# Mutating an antibody Fv against an acylphosphatase

An isoleucine on a surface loop, touched by both antibody chains, was the landmark of this site. The target was an acylphosphatase from an uncultured Agrobacterium species, and the binder was an antibody Fv. Every structure and outcome described here was computed, and none was tested in the laboratory.

Target sequence: MIILGSLDTASFLPWINRHAAKLGLRQTIHHADQTRIDLILTGPLELIDAMEMGCSLGPISAWVDDIQRVEAVNESV

Starting Fv: VH: EVQLVQSGAEVKKPGASVKVSCKASGYTSTNYEYYWVRQAPGQGLEWIGEIFSLFGFTNFNEKFKSRATLTVDTSTSTAYLELSSLRSEDTAVYYCARYDRELYWGQGTLVTVSS VL: DIQMTQSPSSLSASVGDRVTITCKASQNIGSSLAWFQQKPGKAPKGLIRSTRPFNSGVPSRFSGSGSGTDFTLTISSLQPEDFATYYCQQAASEQPTFGQGTKVEIK

Modelled complex:
Amino acid sequence: MIILGSLDTASFLPWINRHAAKLGLRQTIHHADQTRIDLILTGPLELIDAMEMGCSLGPISAWVDDIQRVEAVNESV
Amino acid sequence: EVQLVQSGAEVKKPGASVKVSCKASGYTSTNYEYYWVRQAPGQGLEWIGEIFSLFGFTNFNEKFKSRATLTVDTSTSTAYLELSSLRSEDTAVYYCARYDRELYWGQGTLVTVSS
Amino acid sequence: DIQMTQSPSSLSASVGDRVTITCKASQNIGSSLAWFQQKPGKAPKGLIRSTRPFNSGVPSRFSGSGSGTDFTLTISSLQPEDFATYYCQQAASEQPTFGQGTKVEIK
Repeated sequence: MIILGSLDTASFLPWINRHAAKLGLRQTIHHADQTRIDLILTGPLELIDAMEMGCSLGPISAWVDDIQRVEAVNESV
Repeated sequence: EVQLVQSGAEVKKPGASVKVSCKASGYTSTNYEYYWVRQAPGQGLEWIGEIFSLFGFTNFNEKFKSRATLTVDTSTSTAYLELSSLRSEDTAVYYCARYDRELYWGQGTLVTVSS
Repeated sequence: DIQMTQSPSSLSASVGDRVTITCKASQNIGSSLAWFQQKPGKAPKGLIRSTRPFNSGVPSRFSGSGSGTDFTLTISSLQPEDFATYYCQQAASEQPTFGQGTKVEIK
């Protein structure tokens, strides 16, 4: 999952950790900066969908423009 | 337009509980957050806690964690703060706020705790 | 807990003045700072979160700057409706905290 926007990682990374843990999802953050967070979620698909919806709002200090799933993107051709 | 209307002022004795309601109008979103803040007379703002509507996940100021309960009734678009074991120091105006990329506030609810 | 200290505690200013209010965090909070305005007997109103207005109706004369531990709210030309108390709040931790407030009064 890729989160894009005006992101405040100081609040968003702990937010991701708390919400994934409460949903029983495993998460790994591979990249995080002011415009982009890359993470992997592992667990039941319904809970991953729910986590994605929650991330679209995020913490109050962040502004999320878009969320992308890794499997959904075709960037060639 | 989003409007938040809180329940009326309350007078309570020490040891009692109070339940403040915060009703939102003009809203159908399920992905939002409520914040609760209070202000004692002549004092600054104090954060009480928050509830994330999508899953009902709560987070509390540790000062209130043992006495505060936050809930949301999505069918009526109403958030609730319940504070138990009231003390005179809990006398304050209690505010709700709702965040869905914009922030809206209720008018406040005065809770007076006196013997 | 992250403590937020505002300066000054109060100030007097005239309409048209440039006003600056500072907020200092006890530890690095990145850009996770918000500013609120409150008039007597009224609910707080969100002004700035990080560097972005809370709502489209927030006047452009309000701006926030800073990162890390030192933050500033600036009112470029004070208006009669801006006489109020201003609060900063950090949202970096699971325990958001407010500054003690800065009262802006008419001179």

Heavy and light chain residues carry the prefixes H: and L:, and target residues have no prefix. Numbering runs sequentially along each chain, without a standard antibody scheme.

In the starting model, that isoleucine, Ile60, lay against H:Tyr35, H:Tyr99 and L:Phe54. CDR-H2 covered a helical patch including Trp15, His19, Leu23 and Met53, while the light chain made polar contacts with Ser6, Asp8 and Arg18. Each mutant was built on the current lead and compared with it, beginning with the starting Fv.

## H:Y99I and L:S31R

The pair H:Y99I and L:S31R was predicted to diminish binding. H:Tyr99 in CDR-H3 had rested on Leu57 and Ile60, and L:Ser31 in CDR-L1 had hydrogen-bonded to Asp8. The mutant could not be placed reliably, leaving its contacts unknown. Isoleucine may have lacked the tyrosine's reach, or arginine may have been too bulky despite its complementary charge.

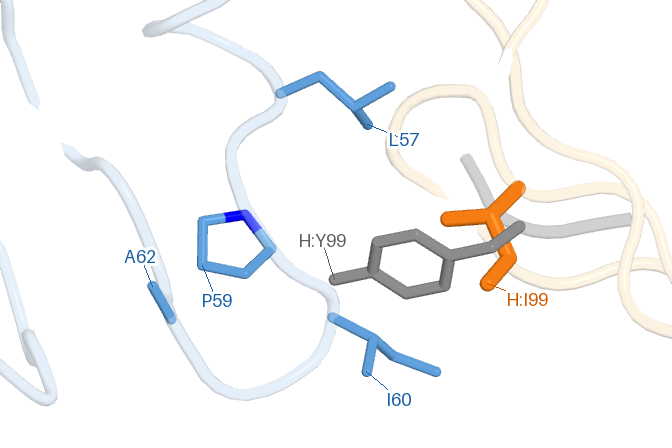
H:Y99I beside Leu57 and Ile60, with the old side chain gray, the new one orange and target residues blue. Only one of the repeated predictions is pictured each time, with dashes for its possible hydrogen bonds; the text counts only contacts that most of the models share.

## L:S32Y

Alone, L:S32Y was also predicted to diminish binding. This CDR-L1 serine had hydrogen-bonded to Asp8 through both backbone and side chain. No trustworthy arrangement emerged for the tyrosine, but a large ring plausibly could not hold its hydroxyl where the serine's had been.

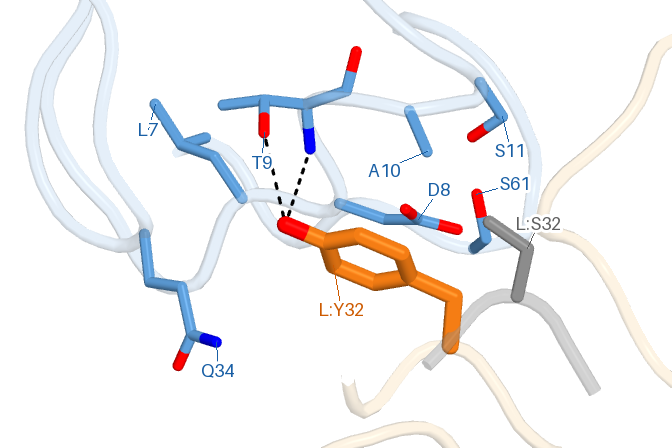
L:S32Y near Asp8, Ser11 and Ser61.

## H:L54W

With H:L54W, predicted binding was essentially unchanged. The CDR-H2 leucine had touched Met53, whereas tryptophan spread across Trp15, His19, Gly54 and Leu57. Elsewhere, H:Phe55 reached Leu47 and L:Ser32 bonded to Ser61, but H:Asn31, H:Tyr35 and H:Arg101 lost their packing against Leu57, Ile60 and Trp63, respectively. Gains and losses apparently cancelled, and leucine stayed.

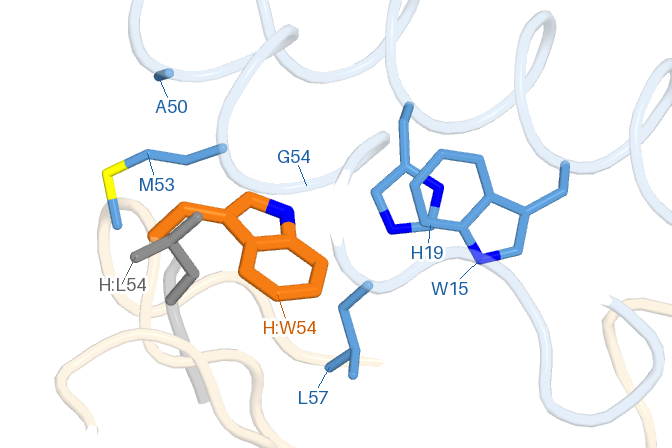
H:L54W among Trp15, His19, Met53, Gly54 and Leu57.

## H:F55M

H:F55M made little difference to predicted binding and was not kept. The CDR-H2 phenylalanine had lain against Leu23 and Ala50, and methionine retained only Leu23. A flexible hydrophobic chain seemed an adequate substitute for the ring on this nonpolar patch.

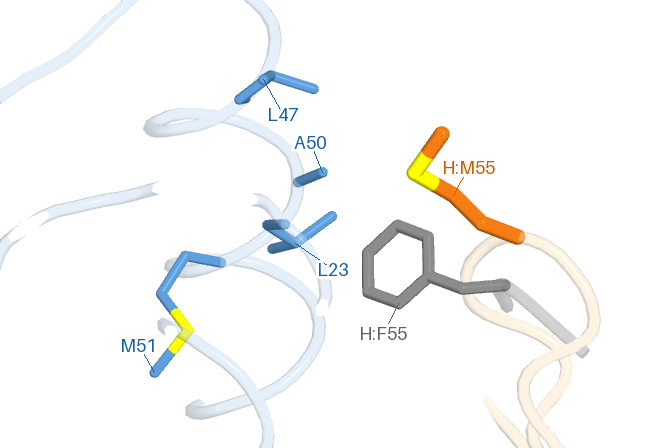
H:F55M next to Leu23 and Ala50.

## L:S32K and L:A91E

Together, L:S32K and L:A91E were predicted to diminish binding sharply, and the complex was too uncertain to interpret. Lysine removed the serine hydroxyl that had engaged Asp8. Glutamate put a charge in CDR-L3 where alanine had grazed Ser11 and Ile60. Burying a carboxylate beside isoleucine would be costly, although either mutation could have been responsible.

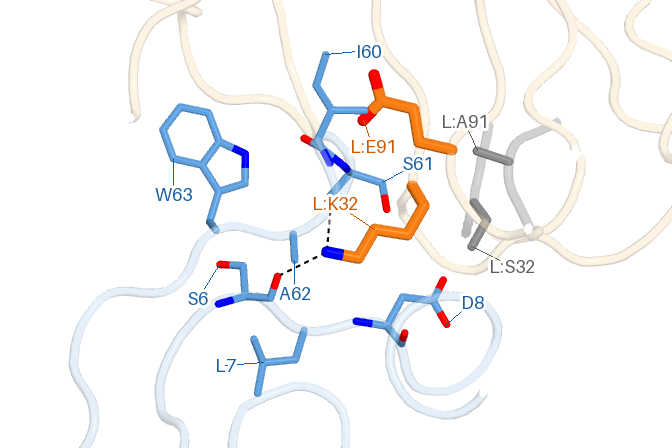
L:S32K and L:A91E near Asp8, Ile60 and Ser61.

## H:D100Y

A large drop in binding was predicted for H:D100Y. The CDR-H3 aspartate had only brushed Leu57, and the mutant gave no dependable binding geometry, so contacts did not explain the loss. The aspartate may have supported the loop's shape, or the ring may have lacked room.

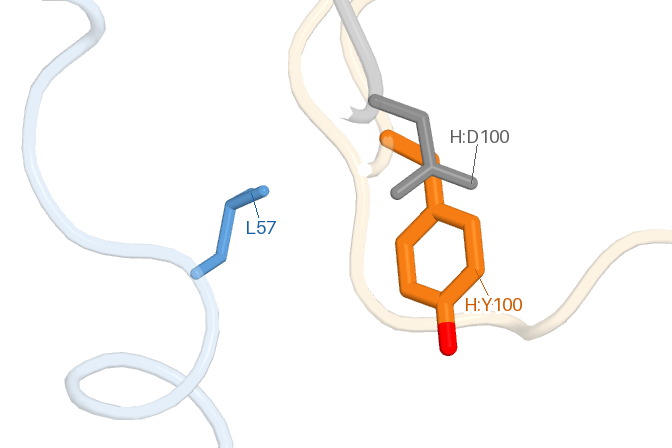
H:D100Y beside Leu57.

## L:A91G

Trimming the side chain with L:A91G left predicted binding about level. Glycine kept alanine's faint contact with Ser11 and lost the one with Ile60. The methyl group had apparently contributed little, and the lead was unchanged.

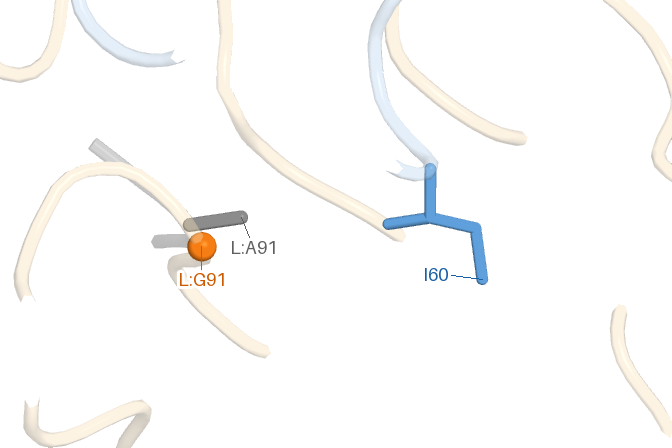
L:A91G beside Ile60.

## H:F57M

H:F57M was predicted to be neutral for binding and was set aside. Methionine met the same His19, Lys22 and Leu23 as the CDR-H2 phenylalanine had, suggesting that nonpolar cover mattered more here than aromaticity.

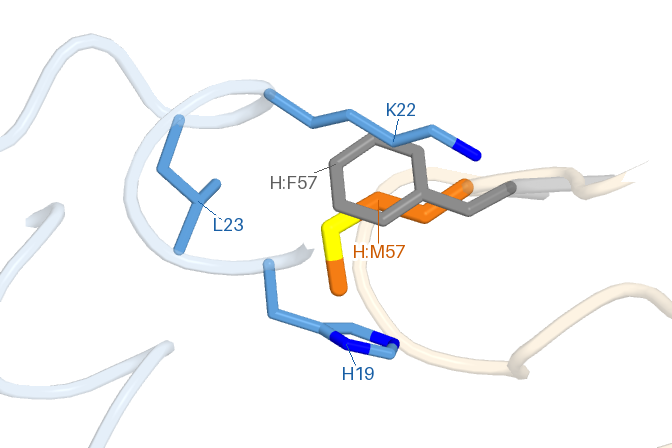
H:F57M against His19, Lys22 and Leu23.

## L:S32H and L:R52T

Combining L:S32H with L:R52T was predicted to diminish binding, with no reliable placement on the target. Histidine replaced the small partner of Asp8. Threonine was probably too short to stand in for the CDR-L2 arginine, which had bonded to Ser6 and lain against Trp63. Their effects were inseparable, though every larger residue tried in place of L:Ser32 had accompanied a loss.

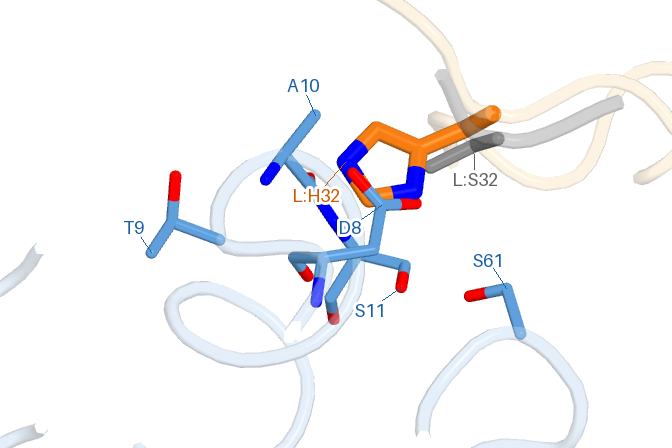
L:S32H, laid onto the earlier design's pose, near Asp8, Ser11 and Ser61.

## H:Y35E and H:Y99D

The double mutation H:Y35E and H:Y99D was predicted to diminish binding severely. H:Tyr35 in CDR-H1 had touched Ile60, and H:Tyr99 had spanned Leu57 and Ile60. The new contacts could not be established, but carboxylates would be poor partners for these hydrocarbon side chains and might also repel each other.

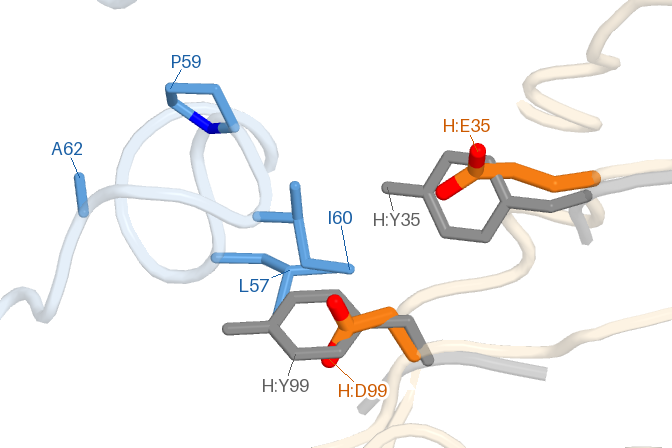
H:Y99D and H:Y35E, laid onto the earlier design's pose, near Leu57 and Ile60.

## H:L103W and L:F54I

Predicted binding fell steeply with H:L103W and L:F54I, and no convincing complex formed. H:Leu103 in CDR-H3 had been at the fringe of Ile60, while L:Phe54 in CDR-L2 had pressed against it. Both replacements were hydrophobic, so shape was the likelier problem, whether crowding by tryptophan or a gap left by isoleucine.

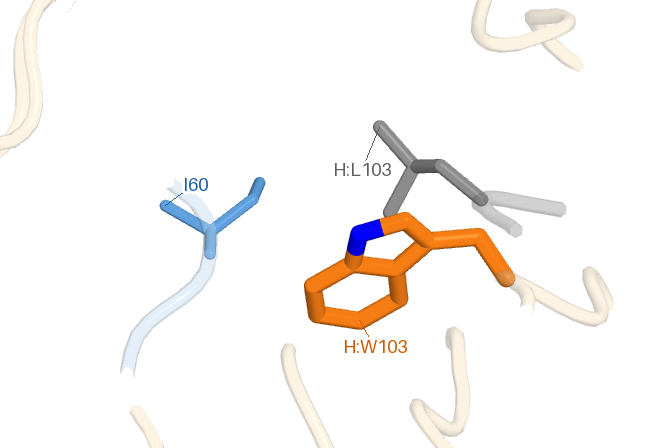
H:L103W beside Ile60.

## H:Y99S and L:S31L

H:Y99S with L:S31L was predicted to diminish binding greatly, again without a credible geometry. Serine offered little to replace tyrosine's cover of Leu57 and Ile60, and leucine could not hydrogen-bond to Asp8 through its side chain. Either could have caused the decline.

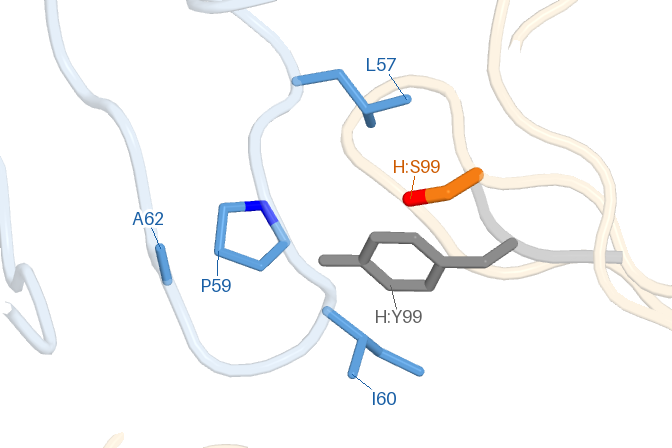
H:Y99S near Leu57 and Ile60.

## L:A91L

L:A91L was predicted to boost binding and became the current lead. Where alanine had only skimmed Ser11 and Ile60, leucine settled against Ile60 and Ser61. It probably filled spare room beside the loop. That reading fitted the indifference to glycine, which left the space empty, and the loss with the glutamate-containing pair, which brought charge to it.

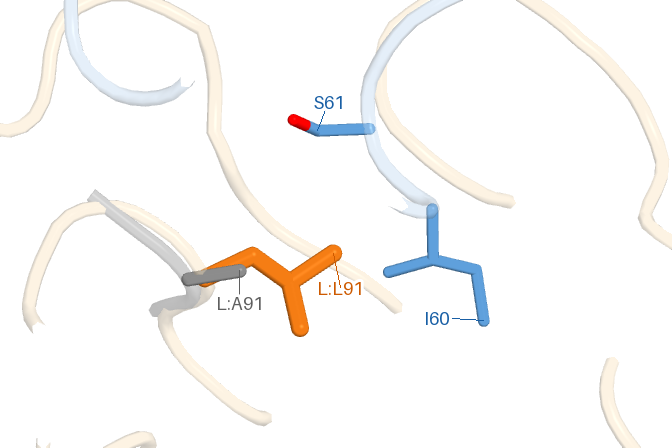
L:A91L against Ile60 and Ser61.

## H:R101G and L:S31T

No clear change in binding was predicted for H:R101G with L:S31T, and neither was adopted. The CDR-H3 arginine had lain on Trp63 and bonded to the Val64 backbone, whereas glycine merely grazed Leu57. Threonine touched Asp8 lightly, as serine did in this lead.

Meanwhile, L:Ser32 gained a hydrogen bond to Ser11, and the framework residue L:Arg49 gained packing on Ile60 and a bond to the Ala62 backbone. H:Phe57 lost His19. The light chain's gains may have offset the missing arginine.

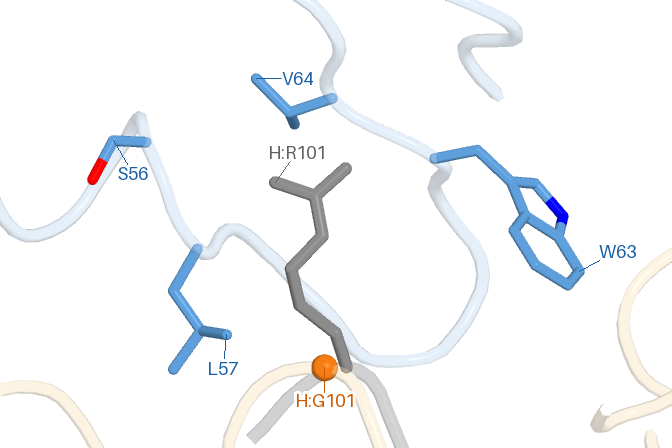
H:R101G near Leu57, Trp63 and Val64.

## H:F55Y

Adding a hydroxyl through H:F55Y was predicted to boost binding, and this mutant took over as the current lead, retaining L:A91L. Tyrosine kept phenylalanine's contacts with Leu23 and Ala50, and also both packed against and hydrogen-bonded to His19. Neighboring H:Phe57 lost Leu23. Since methionine had been neutral here, the benefit probably came from engaging the histidine while preserving hydrophobic cover.

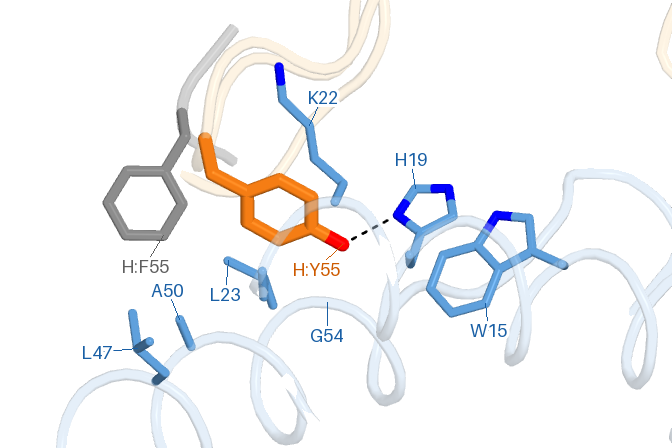
H:F55Y among His19, Leu23 and Ala50.

## H:N31V and H:Y99R

H:N31V and H:Y99R were jointly predicted to boost binding, and both were carried forward. In CDR-H1, valine preserved asparagine's packing on Met53 and Leu57 but gave up its hydrogen bonds to Ser56 and the Met53 backbone. Arginine maintained tyrosine's contact with Leu57 and Ile60 and added hydrogen bonds to the backbone of Leu57 and Gly58. L:Arg49 also gained contact with Ser61.

Arginine's long stem could cover nonpolar surface while its tip reached backbone carbonyls, a combination unavailable to the isoleucine, aspartate and serine tried earlier. Because H:Tyr99 was never mutated alone, this remained an inference, and valine may have shared the credit.

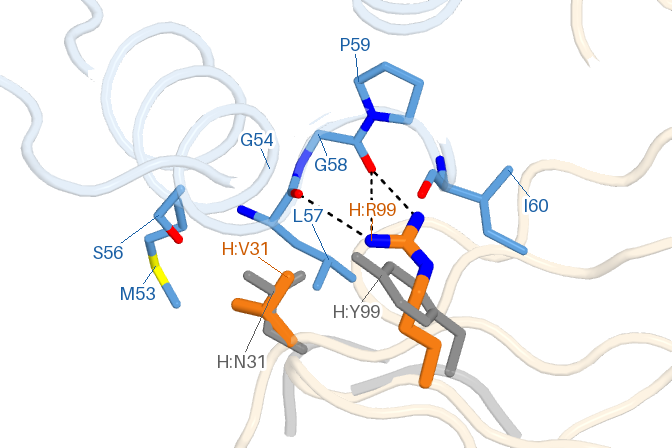
H:Y99R and H:N31V near Met53, Ser56, Leu57, Gly58 and Ile60.

## The final design and what the target favored

The best design combined H:N31V, H:F55Y, H:Y99R and L:A91L. It was predicted to bind far better than the starting Fv, with moderate confidence in its modelled interface.

Final Fv: VH: EVQLVQSGAEVKKPGASVKVSCKASGYTSTVYEYYWVRQAPGQGLEWIGEIFSLYGFTNFNEKFKSRATLTVDTSTSTAYLELSSLRSEDTAVYYCARRDRELYWGQGTLVTVSS VL: DIQMTQSPSSLSASVGDRVTITCKASQNIGSSLAWFQQKPGKAPKGLIRSTRPFNSGVPSRFSGSGSGTDFTLTISSLQPEDFATYYCQQLASEQPTFGQGTKVEIK

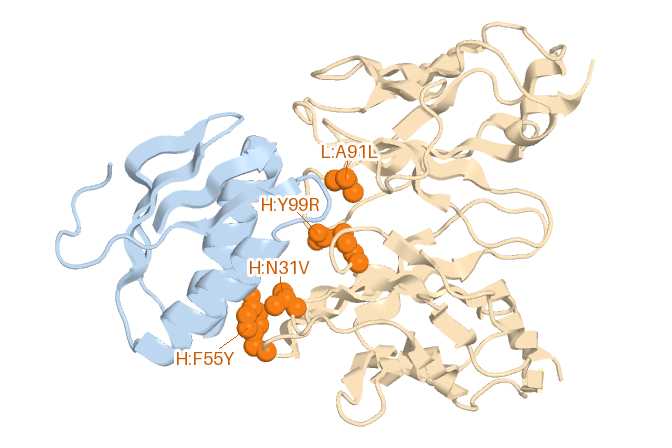
The final complex, with the target pale blue, the binder pale orange and side chains that differ from the start as orange spheres.

The predictions favored close nonpolar cover around Leu57 and Ile60, supplied by H:Val31, H:Tyr35, L:Phe54, L:Leu91 and the stem of H:Arg99. They also favored donors for that loop's backbone, as H:Arg99 and L:Arg49 provided. On the helical patch, hydrophobic CDR-H2 side chains had some freedom of shape, and H:Tyr55 was preferred, probably for its bond to His19. Asp8 suited the small, polar L:Ser32. L:Arg52 beside Ser6 and Trp63, and the salt bridge from L:Glu94 to Arg18, persisted, although neither was tested alone.

The predictions argued against enlarging L:Ser32 or putting tyrosine in place of H:Asp100. With less certainty, because those mutations came in pairs, they also disfavored acidic groups near Ile60, short replacements for H:Tyr99, bulky ones for L:Ser31, and reshaping H:Leu103 and L:Phe54 together.